Researcher: The target is a YdhG-like domain-containing protein from Bacteroidota.

Target sequence: MKTETEKVNEFMQKFNHPLQEEMDAVREIIMKANASIGEHIKWGMPSFFYKNDMATFAPKAKKYVQIVFHKGVLLDDGSGLLEGDHPERRDAKFHNMEDVKAKQSNLGKVVNNWVKIMNQ

Starting minibinder: MKEVSMDVVFEIADQIPREIANEHKAEIEALYEKKVKEAGKKDFSDDEANEIFYKAMFEIAAPEYLKLNQ

Predicted starting complex, target first:
């Protein structure tokens, strides 16, 4: 029986996204930002959670790595990382490795904000 | 359910347990491909492609989820 992390590892090895290295880096940043963050598969995509679902890789984005923050409206810090005007959902998009590195600090802050909110 | 807003589609997608979502992955992917072919368009934006996927998800998985919650 595979662990949830083993299932995500298997997915990442097989998915072959045009920006797979960037996608791997985004996953690593999220998981390292806070030890309380878990990962699993939802809708066939890697998804990250603490108590409730936080963020899921978008299933069909190819031109950039896209991750959806399901309640991103609660996490937006005005840095420009989280995009969109949906009542709850926000997107983060990463166009190349330089973009991932530039957004790494703010991505980590968003993850820690989620953990903080979920602990209230 | 033909004219369901994307706000409702996203809301239901967030509520559906991952066990149900993952059980139907193959059906959802097949319906996604059918919808892409039927649209006749070759160059979907990433946002358009994601929306087609979530609509396929809704058609396949949402009825089962909603029945279980009665």
């Amino acid at each position: 029986m595979k662990t949830e992390t083993e299932k995500v590892n298997e997915f990442m090895q097989k998915f072959n996204h045009p920006l797979q290295e960037e996608m791997d880096a985004v996953r690593e940043i999220i998981m390292k930002a806070n030890a309380s963050i878990g990962e699993h598969i939802k809708w066939g995509m890697p998804s990250f959670f603490y108590k409730n679902d936080m963020a899921t890789f978008a299933p069909k984005a190819k031109k950039y790595v896209q991750i959806v923050f399901h309640k991103g409206v609660l996490l937006d810090d005005g840095s420009g990382l989280l995009e969109g005007d949906h009542p709850e959902r926000r997107d983060a998009k990463f166009h190349n490795m330089e973009d991932v590195k530039a957004k790494q600090s703010n991505l980590g802050k968003v993850v820690n904000n989620w953990v903080k909110i979920m602990n209230q | 359910m033909k004219e369901v807003s994307m706000d409702v589609v996203f809301e239901i997608a967030d509520q559906i347990p991952r066990e149900i979502a993952n059980e139907h992955k193959a059906e959802i992917e097949a319906l996604y491909e059918k919808k892409v072919k039927e649209a006749g368009k070759k160059d979907f934006s990433d946002d358009e492609a994601n929306e087609i996927f979530y609509k396929a998800m809704f058609e396949i998985a949402a009825p089962e989820y909603l029945k279980l919650n009665q």

All structures and outcomes here are computed predictions, with no binding measurements behind them.

What happens in the first round, with Arg18Lys in the binder?

Modeller: It ranks lower than the starting design, which remains our reference. Arg18, in helix 2, forms a salt bridge with target Glu4, hydrogen-bonds to His40 and lies against Lys42. The lysine variant cannot be placed reliably on the target. Since the charge is preserved, arginine's reach and broad hydrogen-bonding group probably matter.

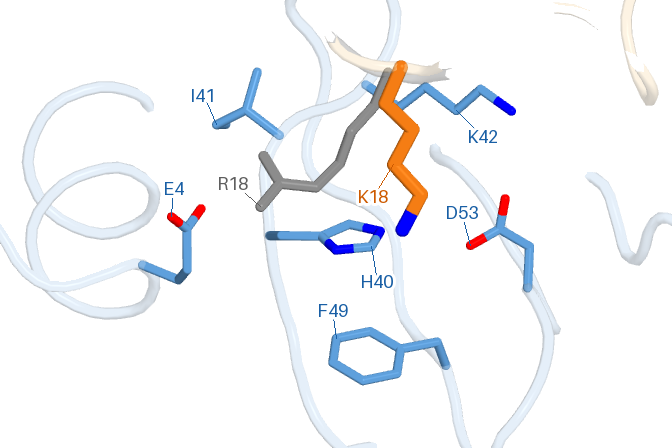
Arg18Lys overlaid on the reference pose, with the old side chain gray, the new one orange, and target residues including Glu4, His40 and Lys42 blue. In every panel, a dashed line is a polar contact in that particular model; some don't hold up in repeat predictions, and the text doesn't count them.

Researcher: What about Asp14Ala, in helix 1?

Modeller: That ranks far lower. Asp14 pairs with target Arg89 and hydrogen-bonds to His70, while its backbone bonds to Lys42. Alanine could still offer the backbone bond, yet no dependable binding arrangement emerges, which suggests that the carboxylate is what this polar patch needs.

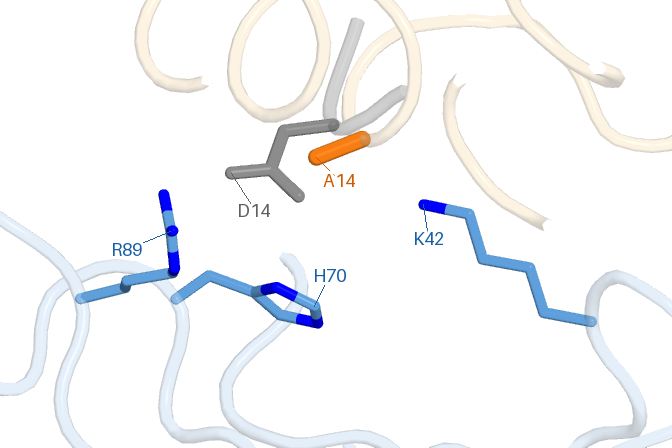
Asp14Ala beside target Lys42, His70 and Arg89.

Researcher: And Asp46Val, in helix 3?

Modeller: It also ranks much lower. Asp46 sits against the target loop from Ala61 to Tyr64 and hydrogen-bonds to the backbone of Lys62 and Lys63. Valine's side chain cannot accept such bonds, so it likely removes an anchor. The variant's position on the target is uncertain.

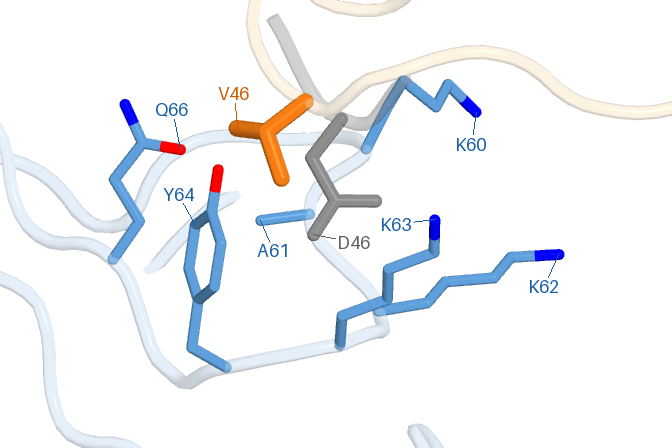
Asp46Val overlaid on the reference pose, near target Lys62, Lys63 and Tyr64.

Researcher: How does Ala21Phe fare?

Modeller: Far lower than the reference. Ala21, in helix 2, rests its methyl group against target Trp43. Phenylalanine gives no trustworthy complex to inspect, but a plausible reading is that the helix passes too close to the tryptophan to leave room for another ring.

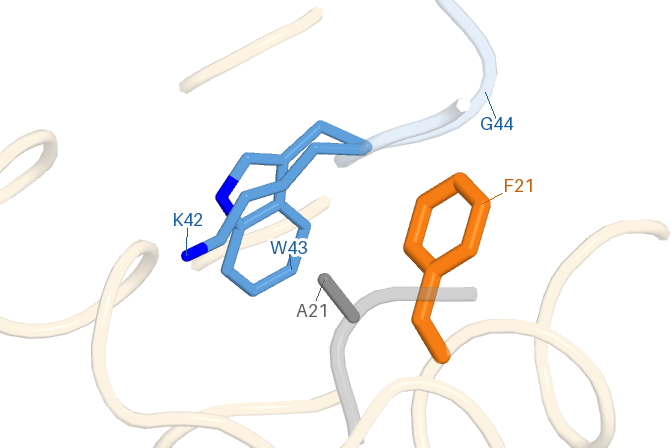
Ala21Phe with target Lys42, Trp43 and Gly44.

Researcher: What does Ile16Ser do?

Modeller: The design drops much lower. Ile16, in the loop between the first two helices, touches target Trp43 and makes a backbone hydrogen bond to Lys42. With serine, the prediction does not settle on a clear placement. A small polar side chain presumably leaves the tryptophan short of hydrophobic cover.

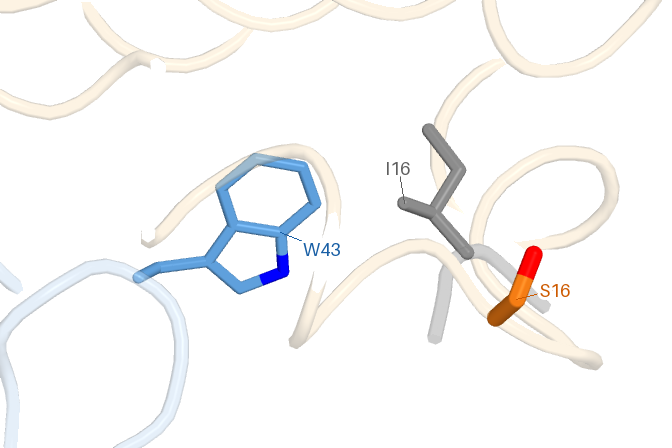
Ile16Ser overlaid on the reference pose, next to target Trp43.

Researcher: What comes of Lys25Tyr, in helix 2?

Modeller: It ranks higher and becomes the reference. Lys25 touched only target Gly44, whereas tyrosine reaches Trp43 too, which may give a better fit around that loop. Elsewhere, binder Ala13 gains packing against Trp43, binder Asp7 trades target His86 for Pro87 and a salt bridge with Arg89, and binder Asp14 loses target His70. The benefit may therefore not be purely local.

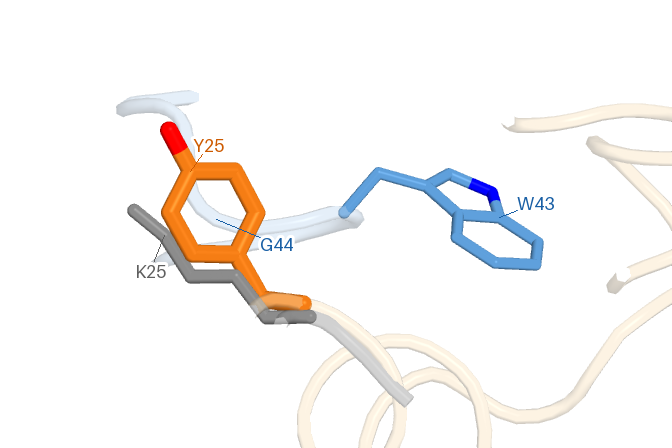
Lys25Tyr beside target Trp43 and Gly44.

Researcher: From there, what about Ala13Leu + Tyr25Phe?

Modeller: The pair ranks about level with the reference and is not kept. Phe25 retains the contacts with target Trp43 and Gly44. Leu13, in helix 1, still touches Trp43 but lacks alanine's backbone hydrogen bond to it. The tyrosine hydroxyl looks dispensable, although the two changes could be offsetting each other.

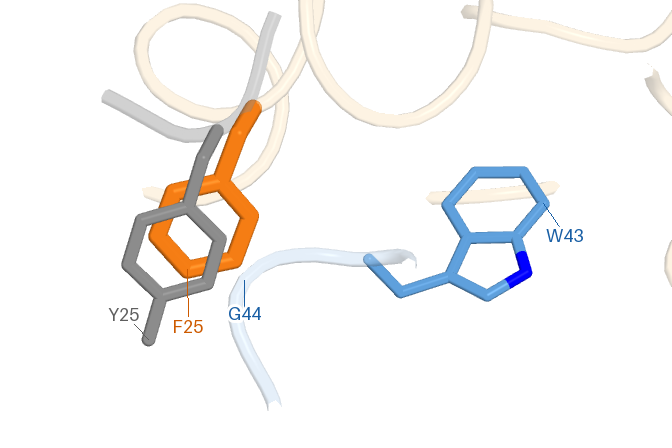
Tyr25Phe, one of the paired changes, with target Trp43 and Gly44.

Researcher: And Tyr25Asn?

Modeller: This one ranks higher, so Asn25 goes into the reference. The ring's packing against target Trp43 and Gly44 gives way to a hydrogen bond with the Gly44 backbone, and binder Asp14 regains its bond to target His70. Glycine leaves its backbone accessible, so a short, well-placed amide may suit this spot better than a broad aromatic surface.

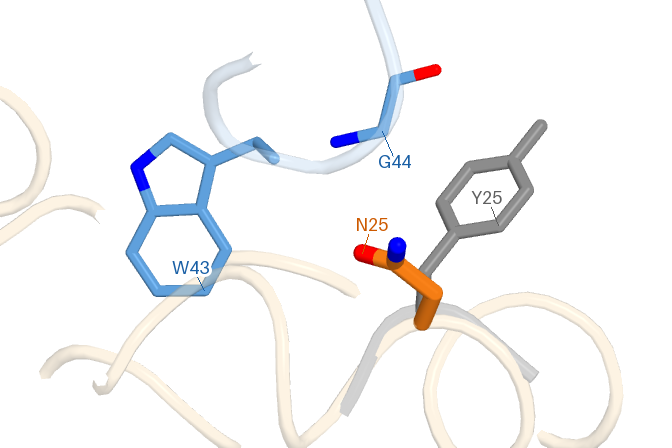
Tyr25Asn next to target Trp43 and Gly44.

Researcher: How does the round with Tyr32Leu go?

Modeller: It ranks far lower. Both residues lie against target Lys60 from helix 2, so the local contact alone does not explain the fall. However, binder Asn25 loses its bond to target Gly44, and binder Asp14 its packing against His70. Perhaps tyrosine's flat ring along the lysine helps seat the helix in a way leucine cannot.

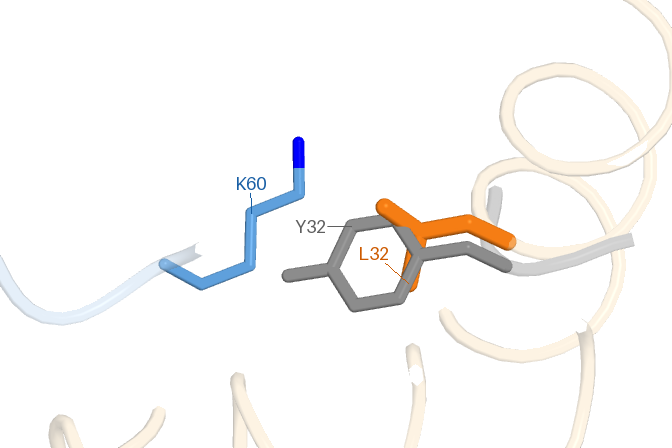
Tyr32Leu beside target Lys60.

Researcher: What about Ala61Leu, in the binder's helix 3?

Modeller: The result ranks lower. Leucine touches target Trp43 as alanine did, but binder Asn22 loses its packing against Ile41 and its bond to the Trp43 backbone. Binder Asp14 also loses its backbone bond to target Lys42. The extra bulk seems to nudge the binder out of register with this stretch of the target.

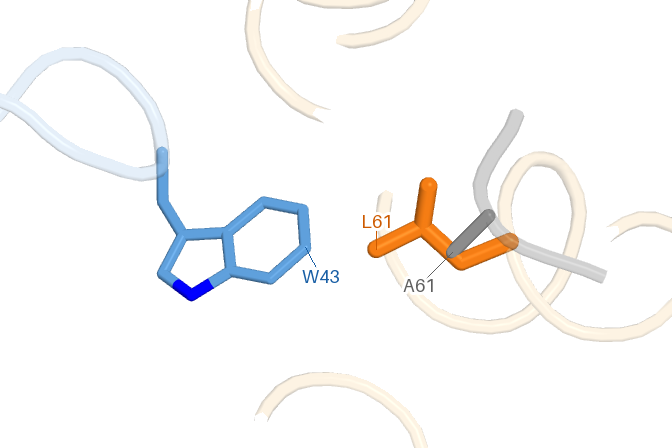
Ala61Leu with target Trp43.

Researcher: Where does Ala21Asn land?

Modeller: Much lower than the reference. Alanine fitted against target Trp43, while asparagine only grazes it, and binder Asp14 comes away from target His70. Together with the phenylalanine result, this suggests that position 21 needs a side chain that is small and nonpolar.

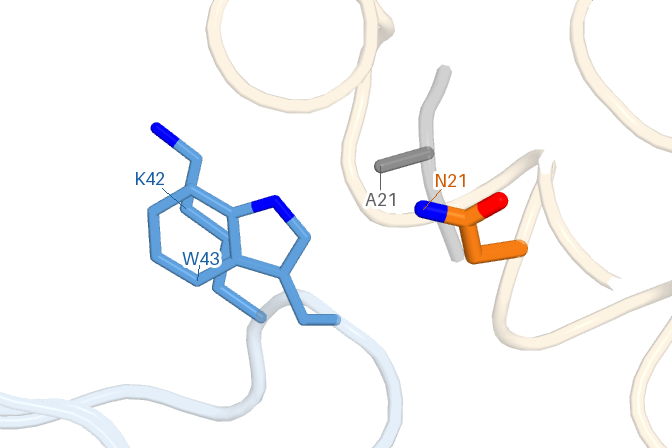
Ala21Asn near target Lys42 and Trp43.

Researcher: And Ile16Tyr?

Modeller: That ranks far lower too. Isoleucine's packing against target Trp43 and its backbone bond to Lys42 disappear, and tyrosine finds no consistent partner. Nearby, binder Asp14 loses its hydrogen bonds to target Lys42 and His70. With both serine and tyrosine disfavored, isoleucine's compact hydrophobic shape probably fits the tryptophan and holds the binder loop in place.

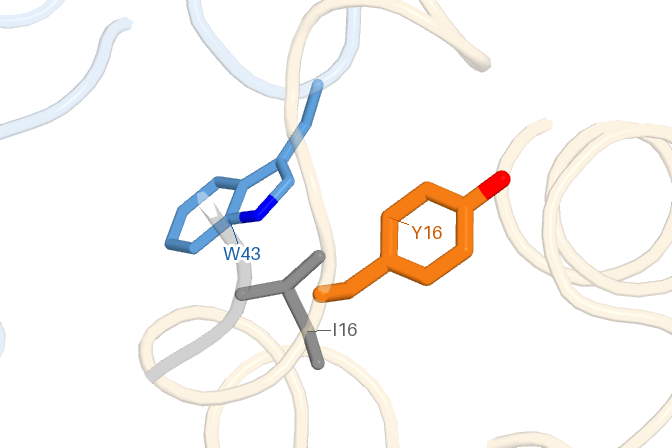
Ile16Tyr next to target Trp43.

Researcher: What is the effect of Phe10Met, in helix 1?

Modeller: It moves the design lower. In the current reference, Phe10 lies across target Val68, His70 and Arg89. Methionine makes no lasting contact with the target, and binder Asp14 again loses His70. Hydrophobicity alone appears insufficient here, as a flexible chain may cover this patch less well than a rigid ring.

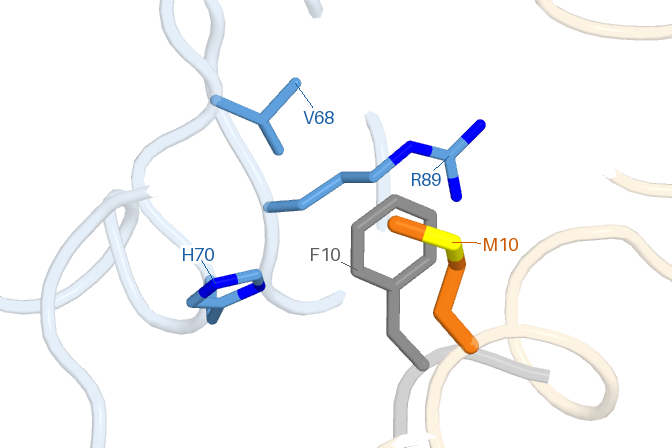
Phe10Met with target Val68, His70 and Arg89.

Researcher: How about Met6Phe + Asp47Tyr?

Modeller: Together they rank much lower. Met6, in the loop before helix 1, touched target Arg89. Asp47, in helix 3, hydrogen-bonded to target Tyr64 and formed a salt bridge with Lys93. The variant has no reliable docking arrangement. Losing the charge pair is a plausible cause, but neither change appears alone, so the blame cannot be assigned.

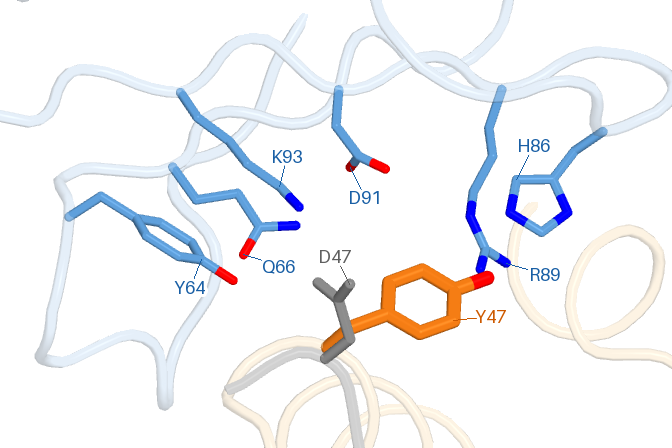
Asp47Tyr overlaid on the reference pose, near target Tyr64, Arg89 and Lys93.

Researcher: What happens with Tyr32Arg?

Modeller: The ranking falls far lower. Tyrosine lay along target Lys60, and with arginine the binder's placement becomes doubtful. A positive charge beside that lysine could be repelled. Since neutral leucine also fared badly, though, the shared problem is more likely the missing aromatic ring.

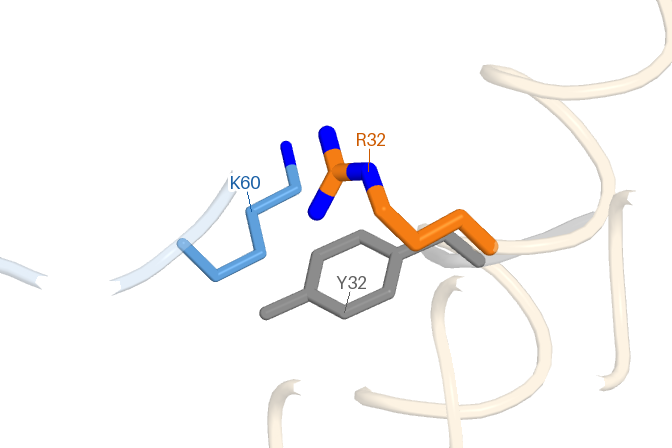
Tyr32Arg overlaid on the reference pose, beside target Lys60.

Researcher: And Phe10Trp + Asn50Gln?

Modeller: This pair ranks higher, and both changes enter the reference. Trp10 keeps phenylalanine's contacts with target Val68, His70 and Arg89 and extends to Trp43 and Thr56. Gln50, in helix 3, preserves the hydrogen bond to the target Lys60 backbone, but exchanges packing against Lys60 and a bond to Gln66 for contact with Ala58 and Pro59. Elsewhere, binder Ala21 and Asn22 now touch target Lys42, while binder Ala13 loses its backbone bond to Trp43. The wider ring and the longer amide could each improve the fit, and their contributions cannot be separated.

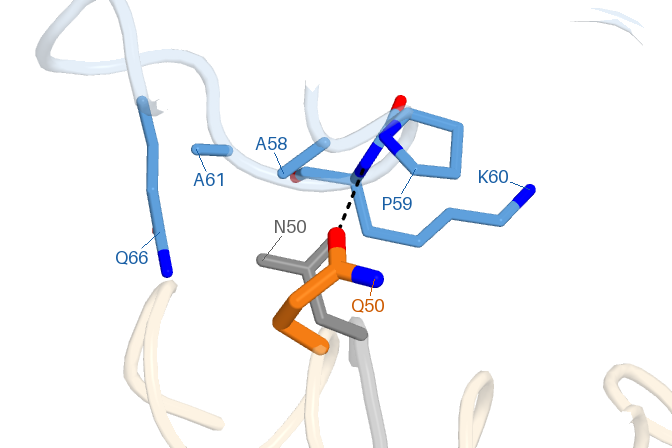
Asn50Gln, one of the paired changes, with target Ala58, Pro59, Lys60 and Gln66.

Researcher: Which design is best overall?

Modeller: The one from that round. It carries Phe10Trp + Lys25Asn + Asn50Gln relative to the starting design and ranks far higher than it, with a confidently predicted interface.

Final sequence: MKEVSMDVVWEIADQIPREIANEHNAEIEALYEKKVKEAGKKDFSDDEAQEIFYKAMFEIAAPEYLKLNQ

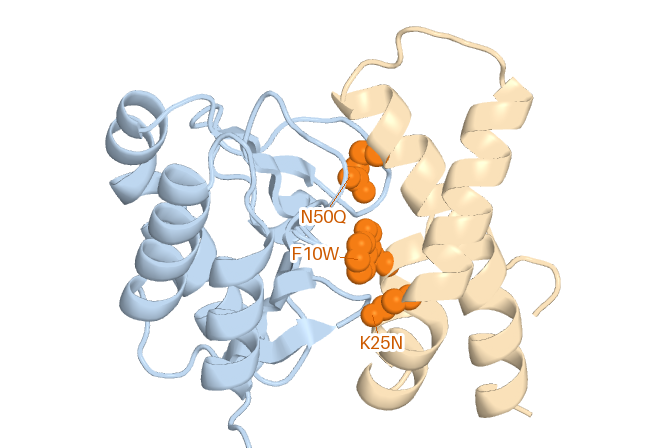
The final complex, with the target pale blue, the binder pale orange, and the side chains that differ from the start as orange spheres.

Researcher: So what does this target want from a binder?

Modeller: The predictions favor a closely fitted hydrophobic cradle around target Trp43, built from binder Ile16, Ala21, Ile28, Met57 and Ala61. Size seems as important as chemistry: isoleucine is preferred at 16, and alanine at 21 and 61. Beside the cradle, binder Asn22 and Asn25 hydrogen-bond to the target backbone around Gly44.

They also favor aromatic rings at binder position 10, over target Val68 and His70, and at 32, along target Lys60. Tryptophan at 10 and glutamine at 50 are supported only as a pair. The polar anchors to keep are binder Arg18 by target Glu4, binder Asp14 by target His70, and binder Asp46 against the target backbone at Lys62 and Lys63. Binder Asp47, facing target Lys93, may be another, though it was never changed alone.

For predicted binding, avoid crowding Trp43, putting polar groups at binder positions 16 or 21, giving up the rings at 10 and 32, or replacing the anchors, even with a change as mild as arginine to lysine.